# A helical minibinder against a DUF86 protein from Curvibacter

The surface covered by the binder lay on two helical stretches of a DUF86 domain-containing protein from Curvibacter and on the loop joining them. It mixed aromatic and aliphatic side chains with several aspartates. The binder, 67 residues long, laid two helices across it.

Target sequence: MKKVDLRLPDYLIHIAQAIERIATYTKGIDKDVWLGNTLIQDAVIRNIEIIGEASHNVQTLHQEFAKNNADFPWDDAYWMRNVLSHGYFQVDMDIVWQTITSDLPVFLQKIRSMPCNDHGNQ

Starting binder sequence: MSLREKLIETEIQIIEVKIMIKQTQKLIKKNPGGAQFLPRWLKYFKKQLKKLQKEAKELIKQIKAQQ

Target residues named below are numbered 70 or higher, and all lower numbers belong to the binder. In the starting complex, the binder's first helix met target Y88 and F89 in the loop and W79 in a helix. Its second helix ran over target D76, M80, I95, T99 and D103.

Every structure and every effect on binding described here was computed by a predictive model, and none was measured. Each mutant was compared with the parent, meaning the best design up to that point, and its mutations were kept only if it ranked better.

## F to S at position 37

The mutation was predicted to be tolerated, and the parent stayed as it was. Binder F37 had lain across target D76, M80, D103 and F107. Serine gave up that broad cover but touched target Q98 and hydrogen-bonded to T99 and D103. Nearby, binder R40 lost its salt bridge to D103, while N31 and A35 gained hydrogen bonds to D76. The new polar contacts may have offset the losses.

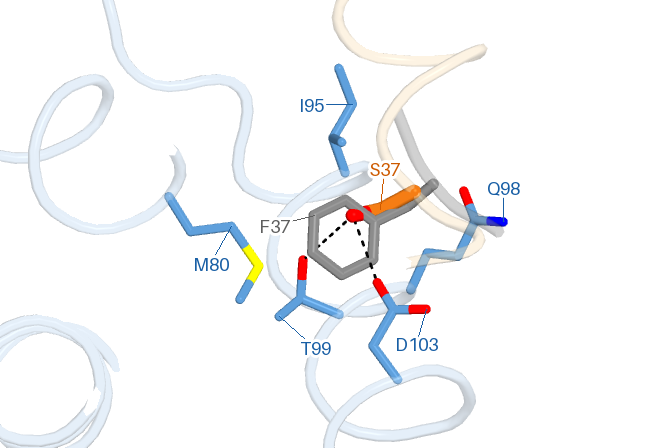
F to S at position 37 near target M80, T99 and D103, with the old binder superposed on the new pose, the old side chain gray, the new one orange and target residues blue. These views use one predicted model apiece and draw its polar contacts as dashes; the text counts only contacts that most of the models share.

## E to R at position 9

Predicted affinity was higher, and this mutant became the parent. Binder E9, on the first helix, had made no lasting contact, whereas arginine lay against target Y88. Its long, flat-ended side chain suits an aromatic ring, which may explain the gain. Binder Q13 also acquired a hydrogen bond to the Y88 backbone, and L27 and A35 came against target D76.

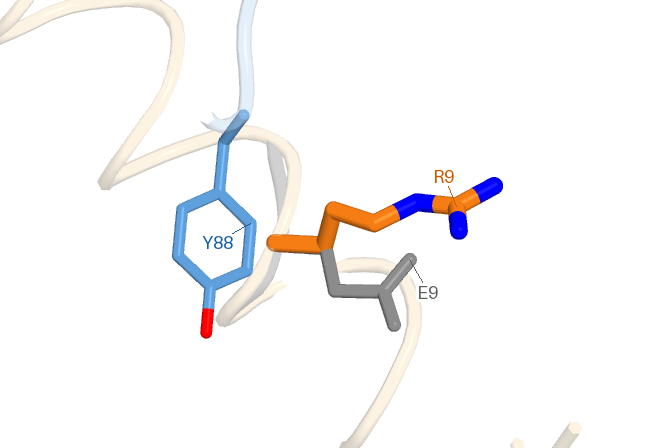
E to R at position 9 beside target Y88, with the old binder superposed on the new pose.

## M to F at position 20, T to L at position 24, F to M at position 37

This triple mutant ranked better, and all three mutations were carried forward. Binder M20 had rested on target F89, whereas phenylalanine met V83 and H86. L24 stayed against target W79 without the hydrogen bond threonine had made, and binder Q23 now bonded to W79. M37 kept most of the old ring's partners, exchanging W79 for T99, while binder R9 left Y88. A better nonpolar fit along the target helix was a plausible cause, though no one mutation could be credited.

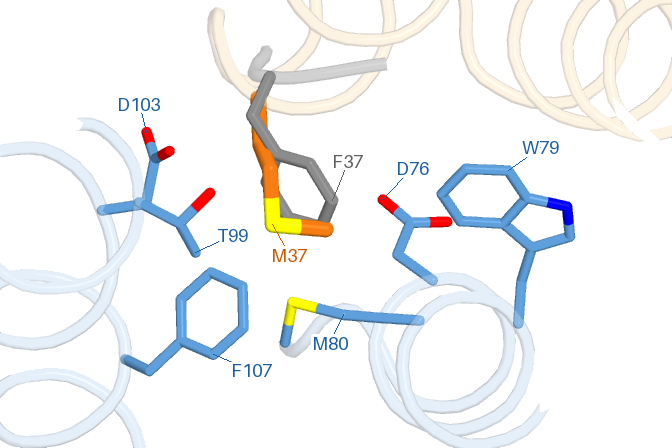
F to M at position 37 among target D76, W79, M80, T99, D103 and F107.

## E to A at position 16, L to V at position 27, F to I at position 45

Together these mutations were predicted to be severely damaging, and they were dropped. Binder A16 still touched target Y88 but could not make glutamate's hydrogen bond to the F89 backbone. V27 remained against target D75 and W79, while I45 kept V83 and F89 but lost W79. Binder Q23 also lost its bond to W79. Shortening three interface side chains probably loosened the fit on both the loop and the tryptophan.

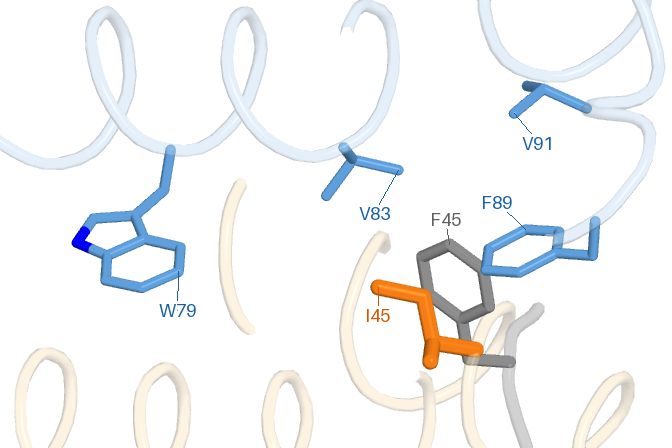
F to I at position 45 near target W79, V83, F89 and V91.

## Q to D at position 36

The ranking was essentially unchanged, so the parent was retained. Glutamine and aspartate alike only grazed target D103 from the binder's second helix. Like charges might have repelled, but this position seemed too peripheral for that to matter.

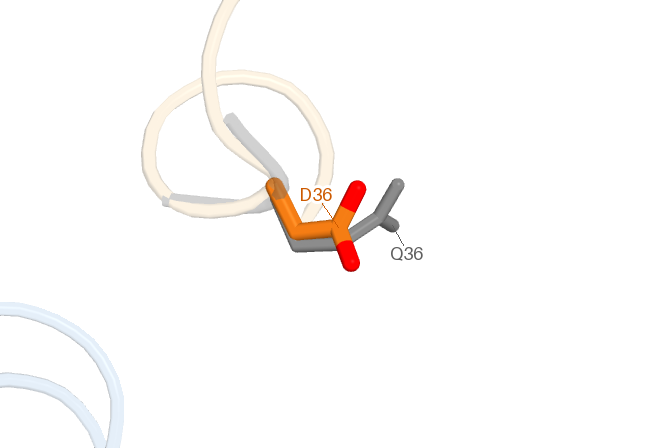
Q to D at position 36, with no target residue near enough to be drawn.

## Q to A at position 13, L to K at position 38, F to L at position 45

The combination was predicted to strengthen binding and became the new parent. Binder A13 lost glutamine's hydrogen bond to the target Y88 backbone but stayed against Y88 and F89. K38 gave up leucine's contact with target W79 and formed a salt bridge with D76. L45 kept W79 and F89 while leaving V83. Elsewhere, binder R9 returned to Y88, and F20 settled against W79 with a backbone hydrogen bond, as Q23 lost its own bond there. The charge pair and the closer seating may both have helped, but their shares could not be separated.

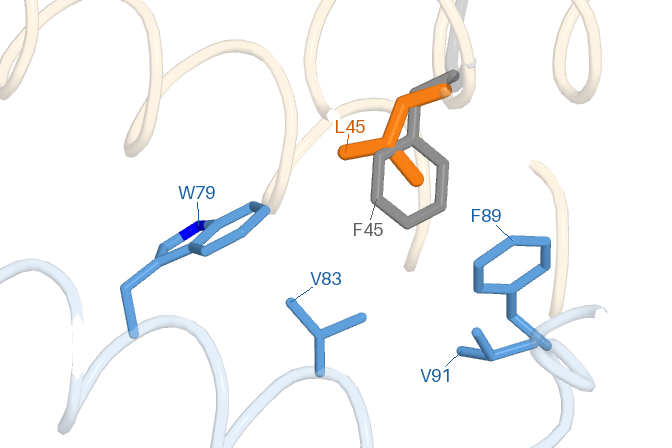
F to L at position 45 near target W79, V83, F89 and V91.

## L to P at position 27

Predicted affinity was lower, and the mutation was discarded. Binder L27 had rested on target D75 and W79, and proline held neither. The salt bridges from binder K30 to D75 and from K38 to D76 also disappeared. Proline lacks both leucine's reach and the amide hydrogen a helix needs, so it may have disturbed this end of the first helix.

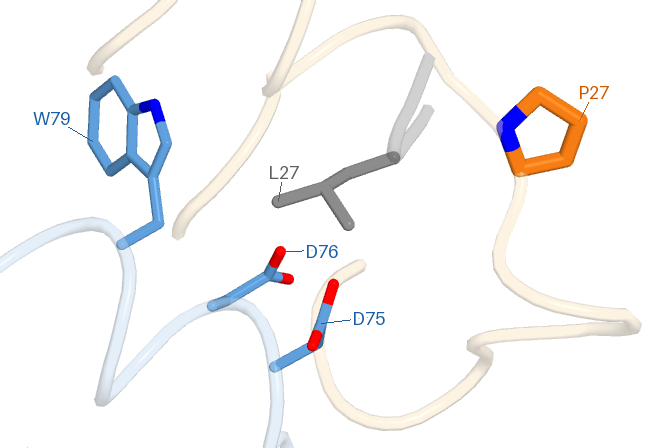
L to P at position 27 near target D75, D76 and W79.

## L to A at position 27

This mutant ranked far worse and was not kept. Alanine merely brushed target D75 and no longer reached W79, and binder K30 again lost its salt bridge. Because alanine suits helices, the result pointed to the missing leucine side chain as the cause. The contacts did not explain why the penalty exceeded proline's.

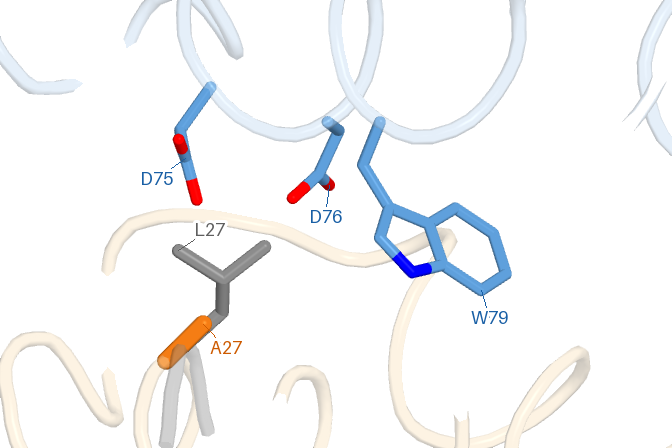
L to A at position 27 near target D75, D76 and W79.

## G to A at position 33

The change was predicted to be neutral, leaving the parent in place. Position 33 lay in the loop between the binder's helices, and neither residue kept any contact with the target. Binder M37 gained a contact with target T99, to no evident benefit.

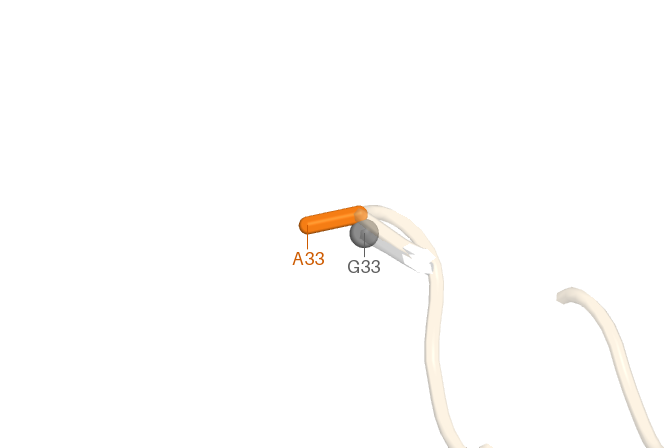
G to A at position 33, with no target residue within drawing range.

## I to M at position 12, K to E at position 26, G to A at position 33

The three mutations were predicted to be tolerated but brought no gain, and none was adopted. Binder M12 lay against target Y88 as isoleucine had, one nonpolar chain standing in for another. Positions 26 and 33 stayed clear of the target, which probably explained why even a charge reversal passed unnoticed.

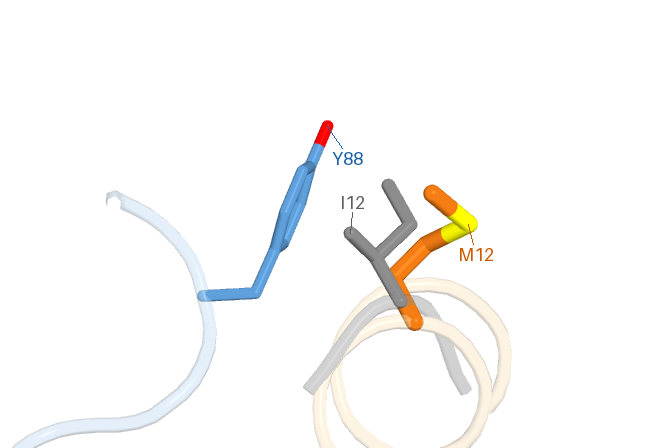
I to M at position 12 beside target Y88.

## L to Y at position 27

Tyrosine was predicted to weaken binding, and leucine was retained. The new ring touched the same target residues, D75 and W79, so the contacts alone did not account for the decline. Taken with the smaller replacements, it suggested a site that was sensitive to shape as well as size.

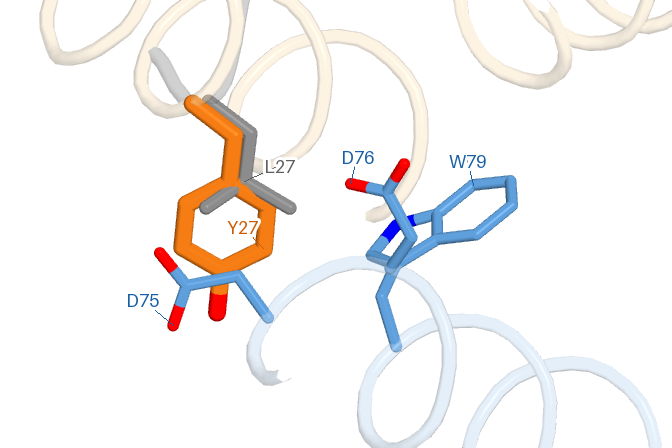
L to Y at position 27 near target D75, D76 and W79.

## R to E at position 9, K to L at position 30, L to Y at position 45

Predicted affinity was much lower, and the parent stood. Binder E9 lost arginine's contact with target Y88, reversing a mutation that had been predicted to be advantageous by itself. L30 could not replace lysine's salt bridge to target D75. Y45 still met W79 and F89, but binder F20 lost F89 and its backbone bond to W79. Removing positive charge opposite an acidic surface and crowding the center could both have contributed.

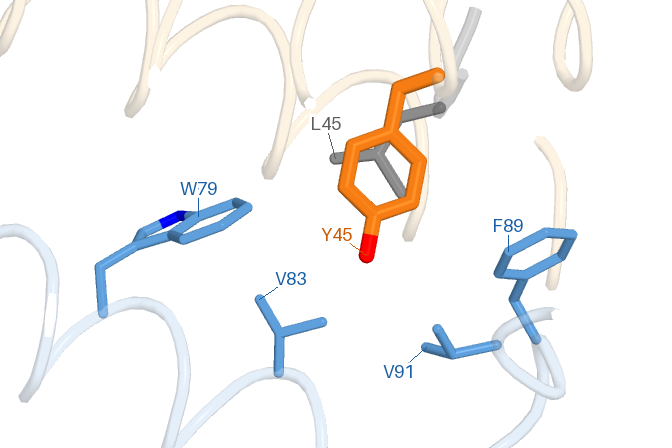
L to Y at position 45 near target W79, V83, F89 and V91.

## L to I at position 24, K to A at position 38, L to W at position 45

This set ranked far worse and was rejected. Binder I24 stayed on target W79, while A38 had only a backbone hydrogen bond to D76 in place of the salt bridge. W45 kept W79 and reached V83 and V91, but left F89. Binder R9 and A13 also lost target Y88, as did the hydrogen bond from E16. The bulky indole may have pushed the binder off the loop, although its effect was not isolated.

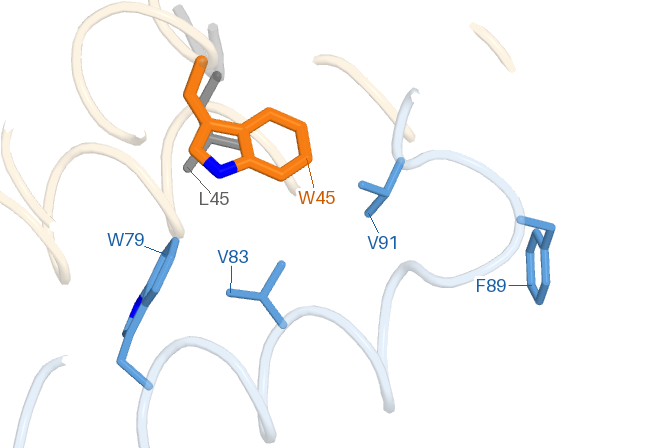
L to W at position 45 near target W79, V83, F89 and V91.

## E to D at position 16, V to S at position 17, Q to R at position 36

The mutations were jointly predicted to be damaging and were not carried forward. Binder E16 had lain along target G87 and Y88, hydrogen-bonding to the backbone of Y88 and F89. Aspartate, one carbon shorter, bonded to target H86 instead. S17 still touched F89 but offered it a polar group, and R36 remained at the fringe of D103. A poorer grip on the loop seemed the likeliest cause.

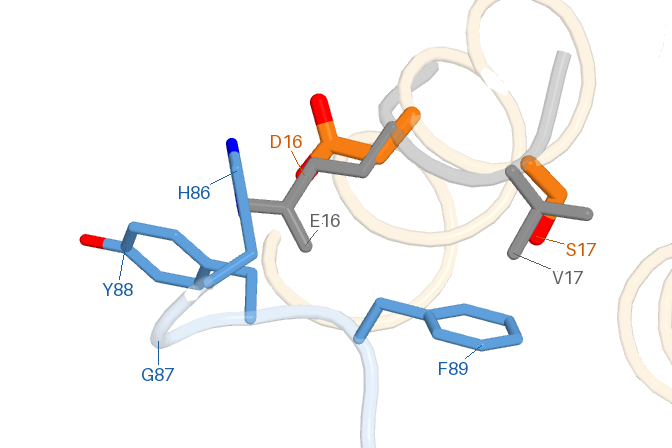
E to D at position 16 and V to S at position 17 near target H86, G87, Y88 and F89.

## L to F at position 24

This single mutation was predicted to weaken binding sharply, so the parent was kept. Phenylalanine still touched target W79, but binder W41 and L45 lost contact with that residue, and F20 lost its backbone hydrogen bond to it. The larger ring apparently held one contact at the expense of the others surrounding the tryptophan.

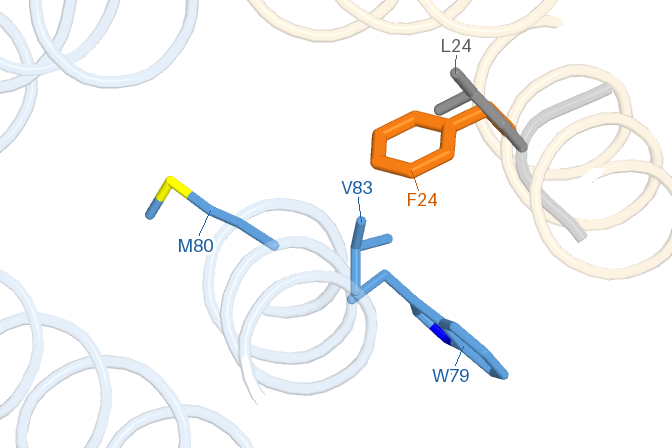
L to F at position 24 near target W79, M80 and V83.

## L to V at position 24, A to R at position 35, L to F at position 45

The mutant ranked worse and was set aside. Binder V24 remained on target W79. In the binder's loop, R35 lost alanine's faint contact with target D76 and F107, and F45 added V83 to W79 and F89. Binder E16 traded its bond to the Y88 backbone for one to H86, and F20 lost its bond to W79. The first helix appeared to have shifted, though the responsible mutation remained uncertain.

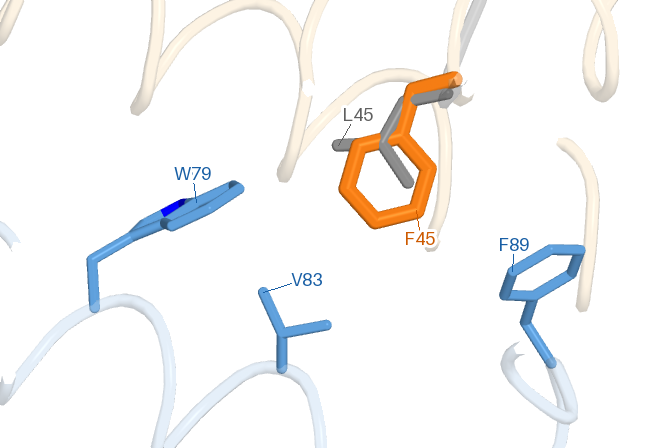
L to F at position 45 near target W79, V83 and F89.

## A to L at position 13, Q to W at position 23, W to L at position 41

This mutant ranked far worse and was discarded. The model could not place it reliably on the target, so no new contacts could be read. In the parent, binder A13 sat against target Y88 and F89, and Q23 against W79. W41 spanned target W79, M80, V91 and I95 and hydrogen-bonded to T99. Leucine could offer neither that breadth nor that bond, but added bulk at positions 13 and 23 might also have been responsible.

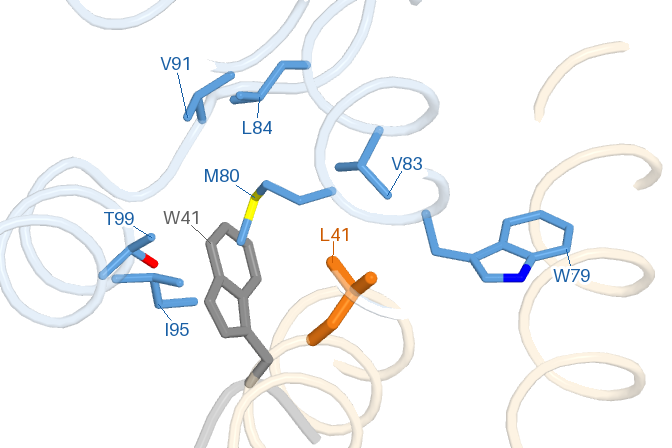
W to L at position 41 among target W79, M80, V91, I95 and T99.

## A to F at position 35

Predicted affinity was about the same, and the parent was unchanged. Where alanine had only skimmed target D76 and F107, phenylalanine lay against both, reached M80 and D103, and made a backbone hydrogen bond to D76. Binder M37, however, moved from D76 and M80 to Q98 and T99. The ring seemed to take over a patch that was already occupied.

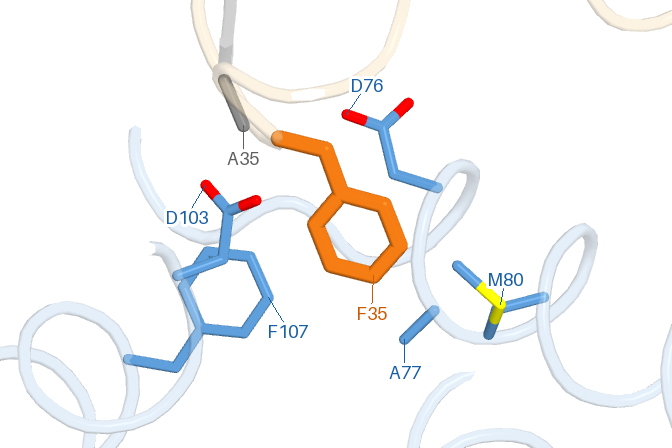
A to F at position 35 near target D76, M80, D103 and F107.

## The resulting design

The best design overall was the parent formed by Q to A at position 13, L to K at position 38 and F to L at position 45. It also carried R9, F20, L24 and M37 from earlier mutants. It ranked far better than the start, and its interface was modelled with confidence.

Final binder sequence: MSLREKLIRTEIAIIEVKIFIKQLQKLIKKNPGGAQMKPRWLKYLKKQLKKLQKEAKELIKQIKAQQ

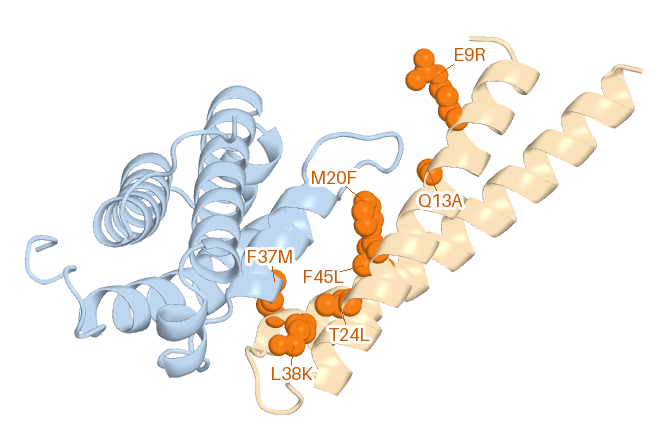
The whole final complex, with the target pale blue, the binder pale orange and side chains that differ from the start shown as orange spheres.

## What the target asked of a binder

The predictions favored a close nonpolar fit around target W79, supplied by binder F20, L24, L27, W41 and L45. The clearest evidence concerned leucine, which outranked phenylalanine at position 24 and alanine, proline and tyrosine at position 27. Leucine also appeared preferable to aromatic residues at position 45, and tryptophan worth keeping at position 41, though these were changed only in combinations.

At the target's Y88 and F89 loop, the predictions favored arginine over glutamate at binder position 9. Less directly, they supported a small residue at 13, nonpolar residues at 12 and 17, and a glutamate at 16 long enough to reach the loop's backbone. The best design also paired binder K30, K38 and R40 with target D75, D76 and D103, although none of those charges was tested alone.

Binder positions 26, 33, 35, 36 and 37 accepted the changes tried with little or no predicted cost, apart from an unresolved arginine at 35. The changes to avoid, by these predictions, were those that crowded or uncovered W79, put proline in the first helix, or loosened the hold on the target's loop.